Designing a minibinder against Hsc66

The target is Hsc66, an Hsp70-family chaperone from Pseudomonadota, and the sequence used may cover only part of it. All structures and binding effects here are computed, not measured.

Target sequence: MALLQISEPGLSAAPHQRRLAAGIDLGTTNSLVATVRSGQAETLPDRQGRYLLPSVVNYQPSGLSVGYDARQNAALDPVNTISSVKRMMGRSLVDIQTRYPHLPYQLQASENGLPMIQTAGGLLNPVRVSADILKALAARATEALAATSTAW

Starting design: QRIIAILYGNLFFLFKFPENSPGGKLLAKAALRLLEKAKSEEEAIKKAKEIQKKFEEETGEKVNLIIGNLQ

Here is the predicted structure of the unmutated complex.
Amino acid sequence: MALLQISEPGLSAAPHQRRLAAGIDLGTTNSLVATVRSGQAETLPDRQGRYLLPSVVNYQPSGLSVGYDARQNAALDPVNTISSVKRMMGRSLVDIQTRYPHLPYQLQASENGLPMIQTAGGLLNPVRVSADILKALAARATEALAATSTAW
Amino acid sequence: QRIIAILYGNLFFLFKFPENSPGGKLLAKAALRLLEKAKSEEEAIKKAKEIQKKFEEETGEKVNLIIGNLQ
């Protein structure tokens, strides 16, 4: 069943600043971000010209990393390196443990039977992990669009 | 399942639908184009809910919508 969650924005935007509008395919292994320009979708790269972002987040008390940086440490820090969060989205903890019995994470159920992930960076749900991936891709999109806008 | 996120300002909109849905690609394109026209985050939220409702009515397919803040 659909879970609808609405957060009120706590920030005001400058009146003349353009708002980011972008689409993200949140994939099992990789995610990507695109914008629409002249009626066509355009995938946006990072500063190194890469279009994909591994769907991986590493959580530490000092902060988090997303993508290739997070994936590099997965073998050394498997408890805190959450990969392929799409697999957990909209599923009960019981369903996840049945389908994926060998996940390295410290999982516990919420009041409603949904998965919660205990990490060194805190107790998280899969929507928060997804948001952290989205935030990294939003930053990529902002930088990529700013670079093209310097010509206009 | 397939998950397409649409970003608008500090908000994200997650649309979740079956992997083999023929309407899912159309939903993603329509959602992005319509949310680009929103003048505020409040309007974007209203448009996202309208997109969900209209798509389910027109296609008969279920689409889940999660709205959150990036921060």
């Amino acid at each position: 069943m659909a879970l609808l969650q609405i957060s009120e924005p706590g920030l005001s935007a400058a009146p003349h600043q353009r708002r980011l509008a972008a689409g993200i395919d949140l994939g099992t292994t990789n995610s990507l971000v695109a914008t629409v320009r002249s009626g066509q979708a355009e995938t946006l790269p990072d500063r190194q010209g890469r279009y994909l972002l591994p769907s991986v987040v590493n959580y530490q008390p000092s902060g988090l990393s997303v993508g290739y940086d997070a994936r590099q440490n997965a073998a050394l820090d498997p408890v805190n390196t959450i990969s392929s969060v799409k697999r957990m989205m909209g599923r009960s903890l019981v369903d996840i443990q049945t389908r994926y019995p060998h996940l390295p994470y410290q999982l516990q159920a919420s009041e409603n039977g949904l998965p919660m992930i205990q990490t060194a960076g805190g107790l998280l749900n899969p929507v928060r992990v997804s948001a952290d991936i989205l935030k990294a891709l939003a930053a990529r999109a902002t930088e990529a669009l700013a670079a093209t806008s310097t010509a206009w | 399942q397939r998950i397409i996120a649409i970003l608008y300002g500090n908000l994200f909109f997650l649309f979740k639908f079956p992997e083999n849905s023929p309407g899912g690609k159309l939903l993603a394109k329509a959602a992005l184009r319509l949310l680009e026209k929103a003048k505020s985050e409040e309007e974007a939220i209203k448009k996202a809910k309208e997109i969900q409702k209209k798509f389910e009515e027109e296609t008969g397919e279920k689409v889940n919508l999660i709205i959150g803040n990036l921060q």

The 71-residue binder lays its first strand alongside a target strand, with backbone hydrogen bonds from binder Ile3, Ala5 and Leu7 to target Leu26, Ile24 and Ala22. Its second and third strands meet the target helix bearing Val127, Ala131 and Leu134, and its first helix rests on target Ala21, Ala22 and Val36. Each design below alters the binder and is compared with the incumbent, the best design so far.

Design 1. Binder Ala5, in the first strand, pairs with target Ile24 and touches target Leu134. By your best estimate, does A5Q strengthen, weaken or preserve binding?

Result: Weakens it greatly, by this estimate. No reliable complex emerges, probably because glutamine is too long and polar for this hydrophobic spot.

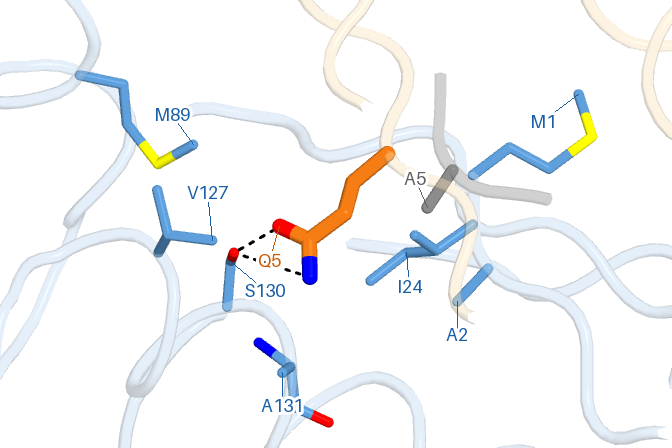
A5Q near target Ile24, Met89 and Ser130, with the old side chain gray, the new one orange and target residues blue. The close-ups each come from a single predicted structure, whose polar contacts are dashed; the text goes by what most predictions agree on, which may be fewer bonds.

Design 2. Binder Asn10 (loop), Ile45 (second helix) and Ile67 (third strand) make no lasting target contact. What happens to affinity when N10L/I45R/I67N is introduced?

Result: Predicted affinity falls sharply, and the binder's placement becomes uncertain. Swapping two isoleucines for polar residues may disrupt its fold, though no single substitution can be blamed.

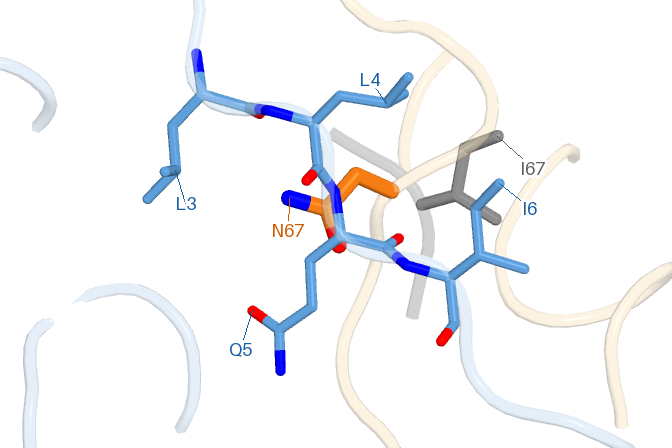
I67N overlaid on the incumbent's pose, near target Leu3, Leu4, Gln5 and Ile6.

Design 3. Binder Glu41, in the second helix, has no stable contact with the target. Does E41R make this a weaker binder?

Result: No, predicted binding is about the same. Arg41 also stays free of the target, which may be why reversing the charge matters little. The incumbent stays.

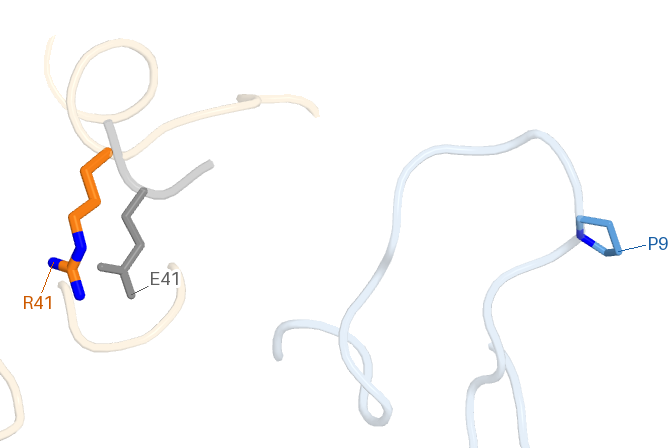
E41R with target Pro9.

Design 4. Binder Leu65 lies in the third strand, without consistent target contact. Is binding preserved in the L65A variant?

Result: Yes, essentially preserved in the prediction. Alanine adds no contact, and leucine's bulk appears dispensable. The substitution is not kept.

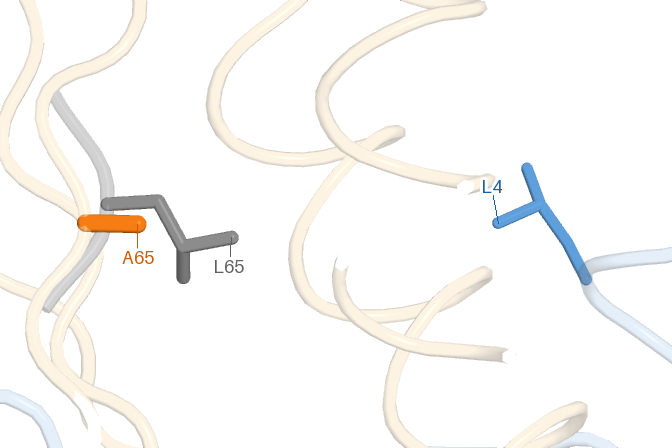
L65A with target Leu4.

Design 5. Binder Phe12, in the second strand, rests against target Val127, Ala131 and Leu134. Would you expect F12M to strengthen, weaken or preserve binding?

Result: Weakens it severely, by this estimate, leaving no dependable pose. Methionine is hydrophobic too, so this helix face seems to need the broad, rigid surface of a ring.

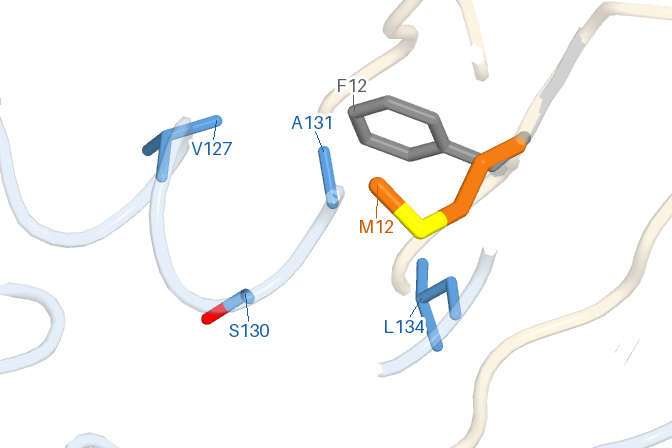
F12M overlaid on the incumbent's pose, near target Val127, Ser130, Ala131 and Leu134.

Design 6. Binder Leu65 still sits outside the regular contacts. What happens to affinity with L65V?

Result: Predicted affinity falls. Val65 does not engage the target either, and the contacts do not explain why alanine is tolerated while valine is not.

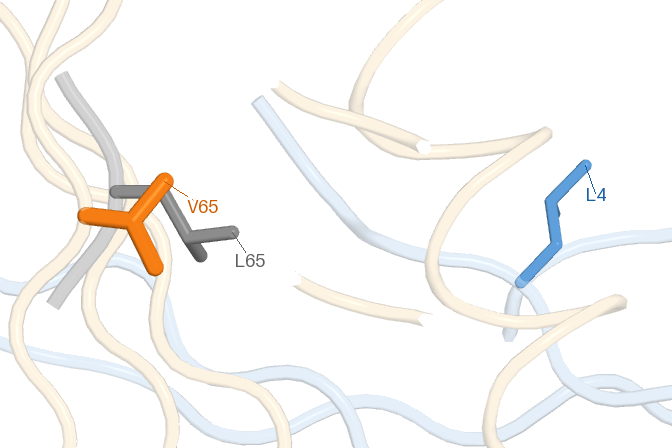
L65V with target Leu4.

Design 7. Binder Tyr8 ends the first strand and leans on target Arg19. Does Y8R make this a weaker binder?

Result: No, a stronger one by prediction, and it becomes the incumbent. Arg8 still lies against target Arg19, despite their like charges. Arginines can stack their flat guanidinium groups, which may offset the repulsion.

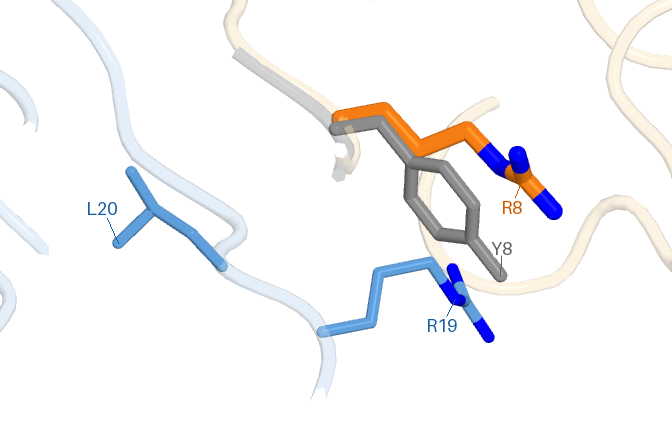
Y8R with target Arg19 and Leu20.

Design 8. Binder Gly24, in the first helix, is away from the target. Is binding preserved in the G24A variant?

Result: Yes, computed binding is essentially preserved, and the incumbent stays. Ala24 makes no contact. The salt bridge from binder Arg2 to target Asp25 disappears, suggesting that it is not essential.

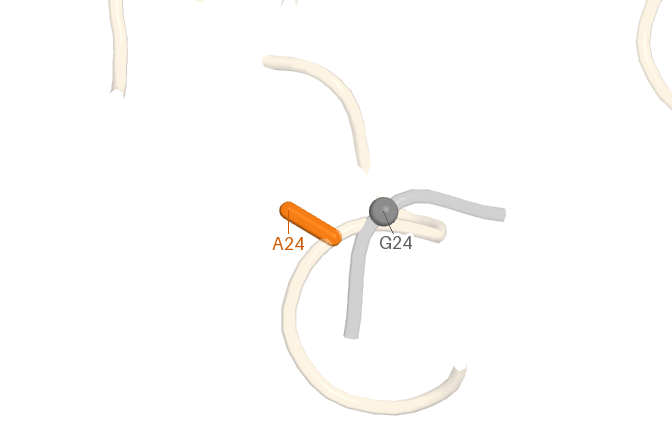
G24A, with no target residue close enough to show.

Design 9. Binder Leu14, in the second strand, only grazes target Met89, Ser130 and Leu134. What is your estimate for L14F: stronger, weaker or unchanged binding?

Result: Much weaker, by this estimate, although Phe14 now presses on all three. Binder Leu70 trades its contacts with target Arg128 and Leu134 for Lys135, while binder Leu34 and Phe55 meet target Ile6 and Leu3. The larger ring probably forces a less favorable fit.

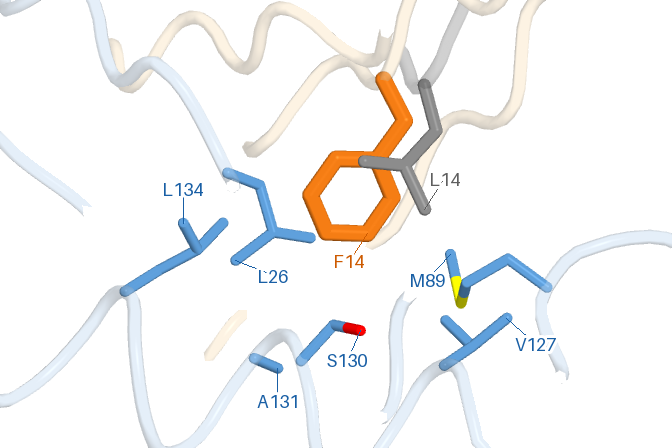
L14F with target Met89, Ser130 and Leu134.

Design 10. Binder Phe12 covers target Val127, Ala131 and Leu134, loop residue Glu19 has no firm contact, and third-strand Asn69 brushes target Arg128. What happens to affinity with F12R/E19L/N69D?

Result: Predicted affinity drops steeply, with no credible pose. Losing the ring at position 12 is a likely cause, given F12M, but the other substitutions may contribute.

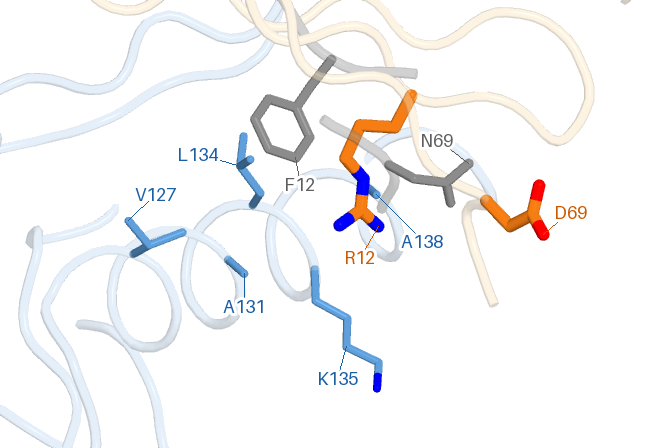
F12R and N69D near target Val127, Ala131, Leu134 and Lys135.

Design 11. Binder Phe12 sits on the same helix face, second-strand Lys16 hydrogen-bonds to the backbone of target Met89, and Gly24 has no partner. Does F12Y/K16I/G24A make this a weaker binder?

Result: No, it is predicted to be stronger and becomes the incumbent. Tyr12 keeps a ring on target Ala131 and Leu134 but leaves Val127, Ile16 lightly touches target Met89, and Ala24 stays clear. Binder Gln1 now bonds to that methionine's backbone, and contacts shift around binder Leu7 and Leu70. G24A alone was neutral, which points toward the other two substitutions without separating them.

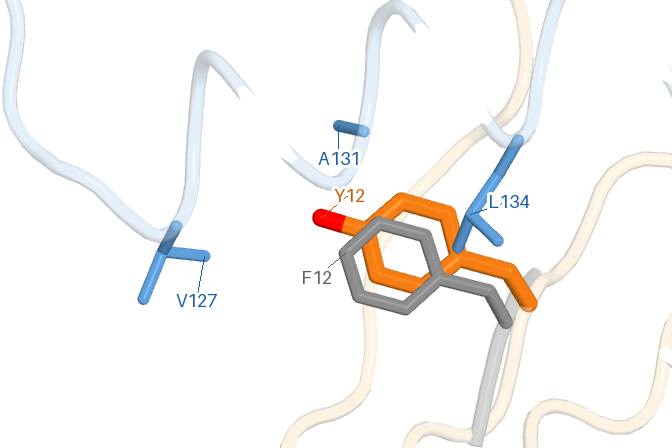
F12Y with target Val127, Ala131 and Leu134.

Design 12. Binder Lys47, in the second helix, lies away from the interface. Is binding preserved in the K47M variant?

Result: Yes, essentially preserved in the model. Met47 is likewise out of contact, so the lost charge seems unimportant. The incumbent stays.

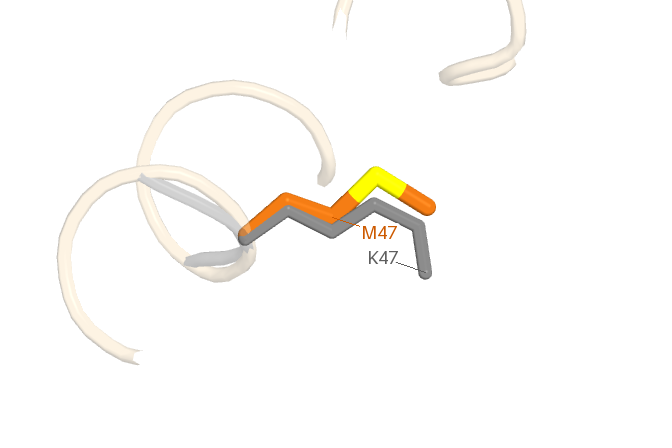
K47M with the old binder overlaid on the new pose and no target residue nearby.

Design 13. Binder Ala5 pairs with target Ile24 and touches both it and Leu134. Binder Ile6 skims target Ala22 and Gly23, and Leu32, in the first helix, rests on target Ala21 and Ala22. Do you expect A5F/I6T/L32T to strengthen, weaken or preserve binding?

Result: Weakens it greatly, by this estimate, and no trustworthy complex forms. Phenylalanine may crowd position 5, as glutamine seemed to, while the threonines reduce hydrophobic surface. These effects cannot be separated.

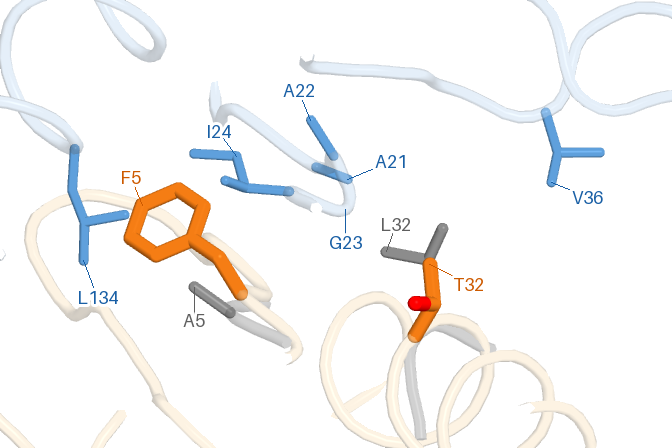
A5F and L32T overlaid on the incumbent's pose, near target Ala21, Ala22, Ile24 and Leu134.

Design 14. Binder Arg2, in the first strand, forms a salt bridge with target Asp25 in the incumbent. What happens to affinity with R2K?

Result: Predicted affinity holds steady. Lys2 makes the same bridge, so either positive side chain seems to serve. Arg2 is retained.

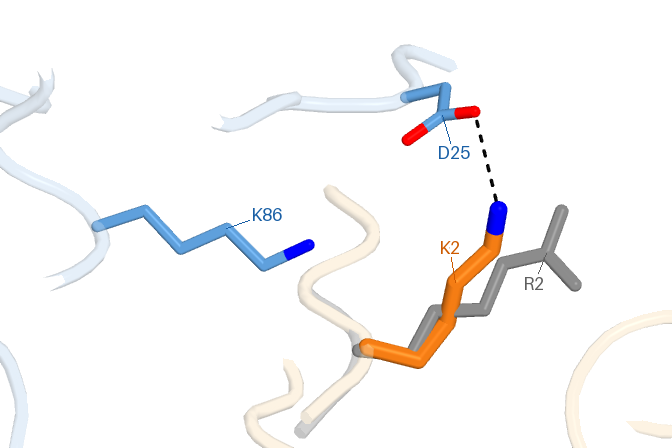
R2K with target Asp25 and Lys86.

Design 15. Binder Arg8 lies against target Arg19. Does R8Y make the current incumbent a weaker binder?

Result: Yes, far weaker by prediction. Tyr8 still touches target Arg19, but the backbone hydrogen bond from binder Glu36 to that residue is lost. Arginine may help organize this corner of the interface, consistent with design 7.

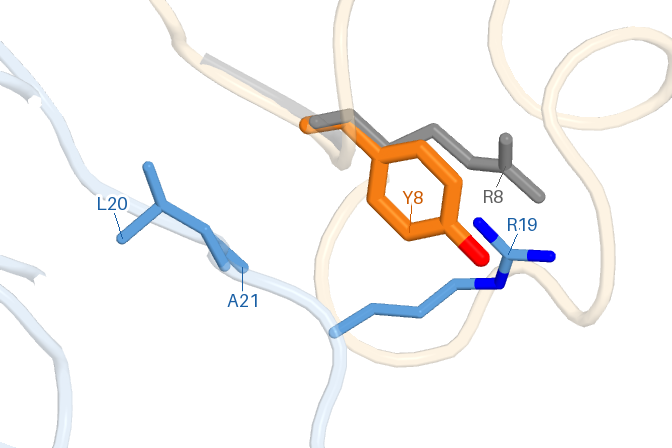
R8Y with target Arg19, Leu20 and Ala21.

Design 16. Binder Val63 occupies a loop away from the target. Is binding preserved in the V63L variant?

Result: Preserved and improved in the prediction, making this the incumbent. Leu63 makes no target contact, but binder Ile16 settles onto target Met89 and binder Ile4 leaves target Asp25. The benefit is presumably indirect, perhaps through the binder's internal packing.

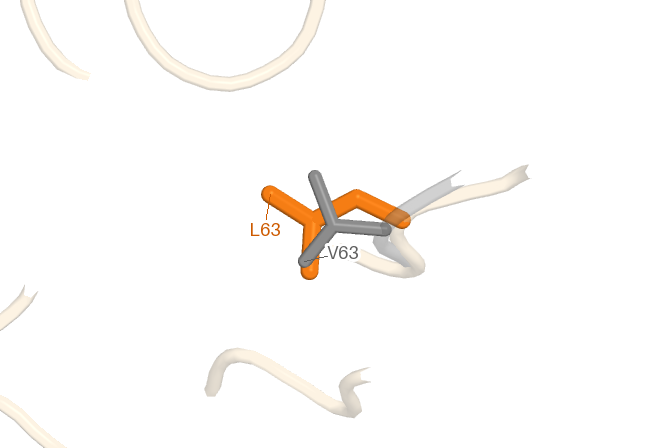
V63L, with no target residue close enough to show.

Design 17. Binder Ile3 pairs with target Leu26 and nestles against it, Lys86 and Met89. Binder Gly9, in a loop, shares a backbone hydrogen bond with target Leu20, and Leu32 covers target Ala21 and Ala22. By your estimate, does I3A/G9P/L32A strengthen, weaken or preserve binding?

Result: Weakens it heavily, by this estimate, with no convincing pose. The alanines remove hydrophobic contact, and proline restricts the backbone and lacks an amide hydrogen. Any of these could be responsible.

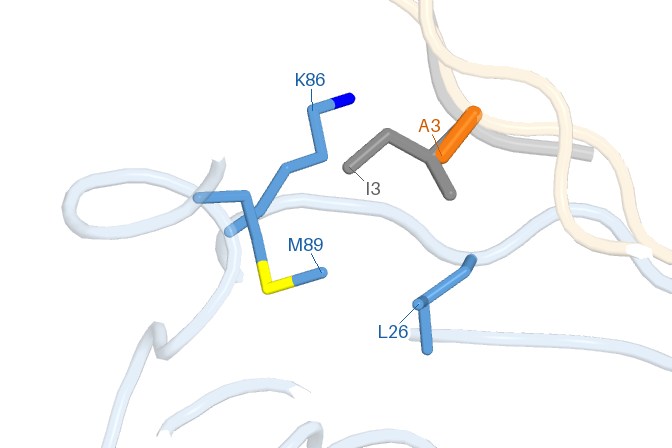
I3A with target Leu26, Lys86 and Met89.

The best design overall is design 16, which carries Y8R/F12Y/K16I/G24A/V63L. It is predicted to bind far better than the start, with a confidently modelled interface.

Final design: QRIIAILRGNLYFLFIFPENSPGAKLLAKAALRLLEKAKSEEEAIKKAKEIQKKFEEETGEKLNLIIGNLQ

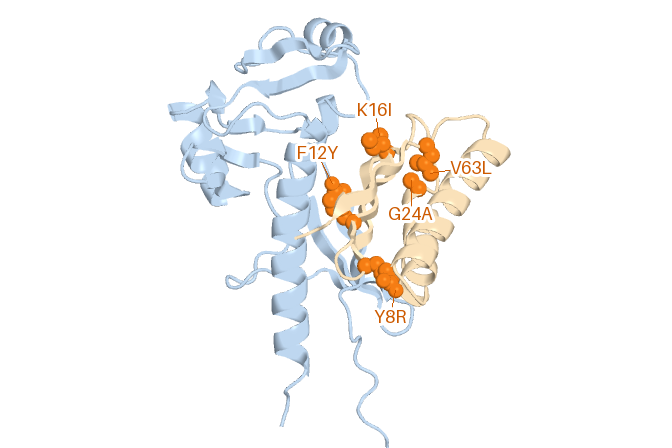
The final complex, with the target pale blue, the binder pale orange and side chains that differ from the start as orange spheres.

The predictions favor a binder that extends the target's sheet, pairing binder Ile3, Ala5, Leu7 and Gly9 with target Leu26, Ile24, Ala22 and Leu20. They favor a small residue at binder position 5, arginine over tyrosine at 8, and an aromatic ring at 12 against target Ala131 and Leu134. Binder Ile3, Leu7, Ile16, Leu32, Ile66 and Leu70 supply further hydrophobic contact, though none is tested alone. At the edges, either arginine or lysine at binder position 2 suits target Asp25, and binder Glu19 forms modelled salt bridges with target Arg91 and Arg99.

The predictions argue against glutamine, and probably other large side chains, at binder position 5, against losing the ring at 12, and against enlarging Leu14 to phenylalanine. Positions outside the interface also deserve care, since leucine is favored over valine at both 63 and 65.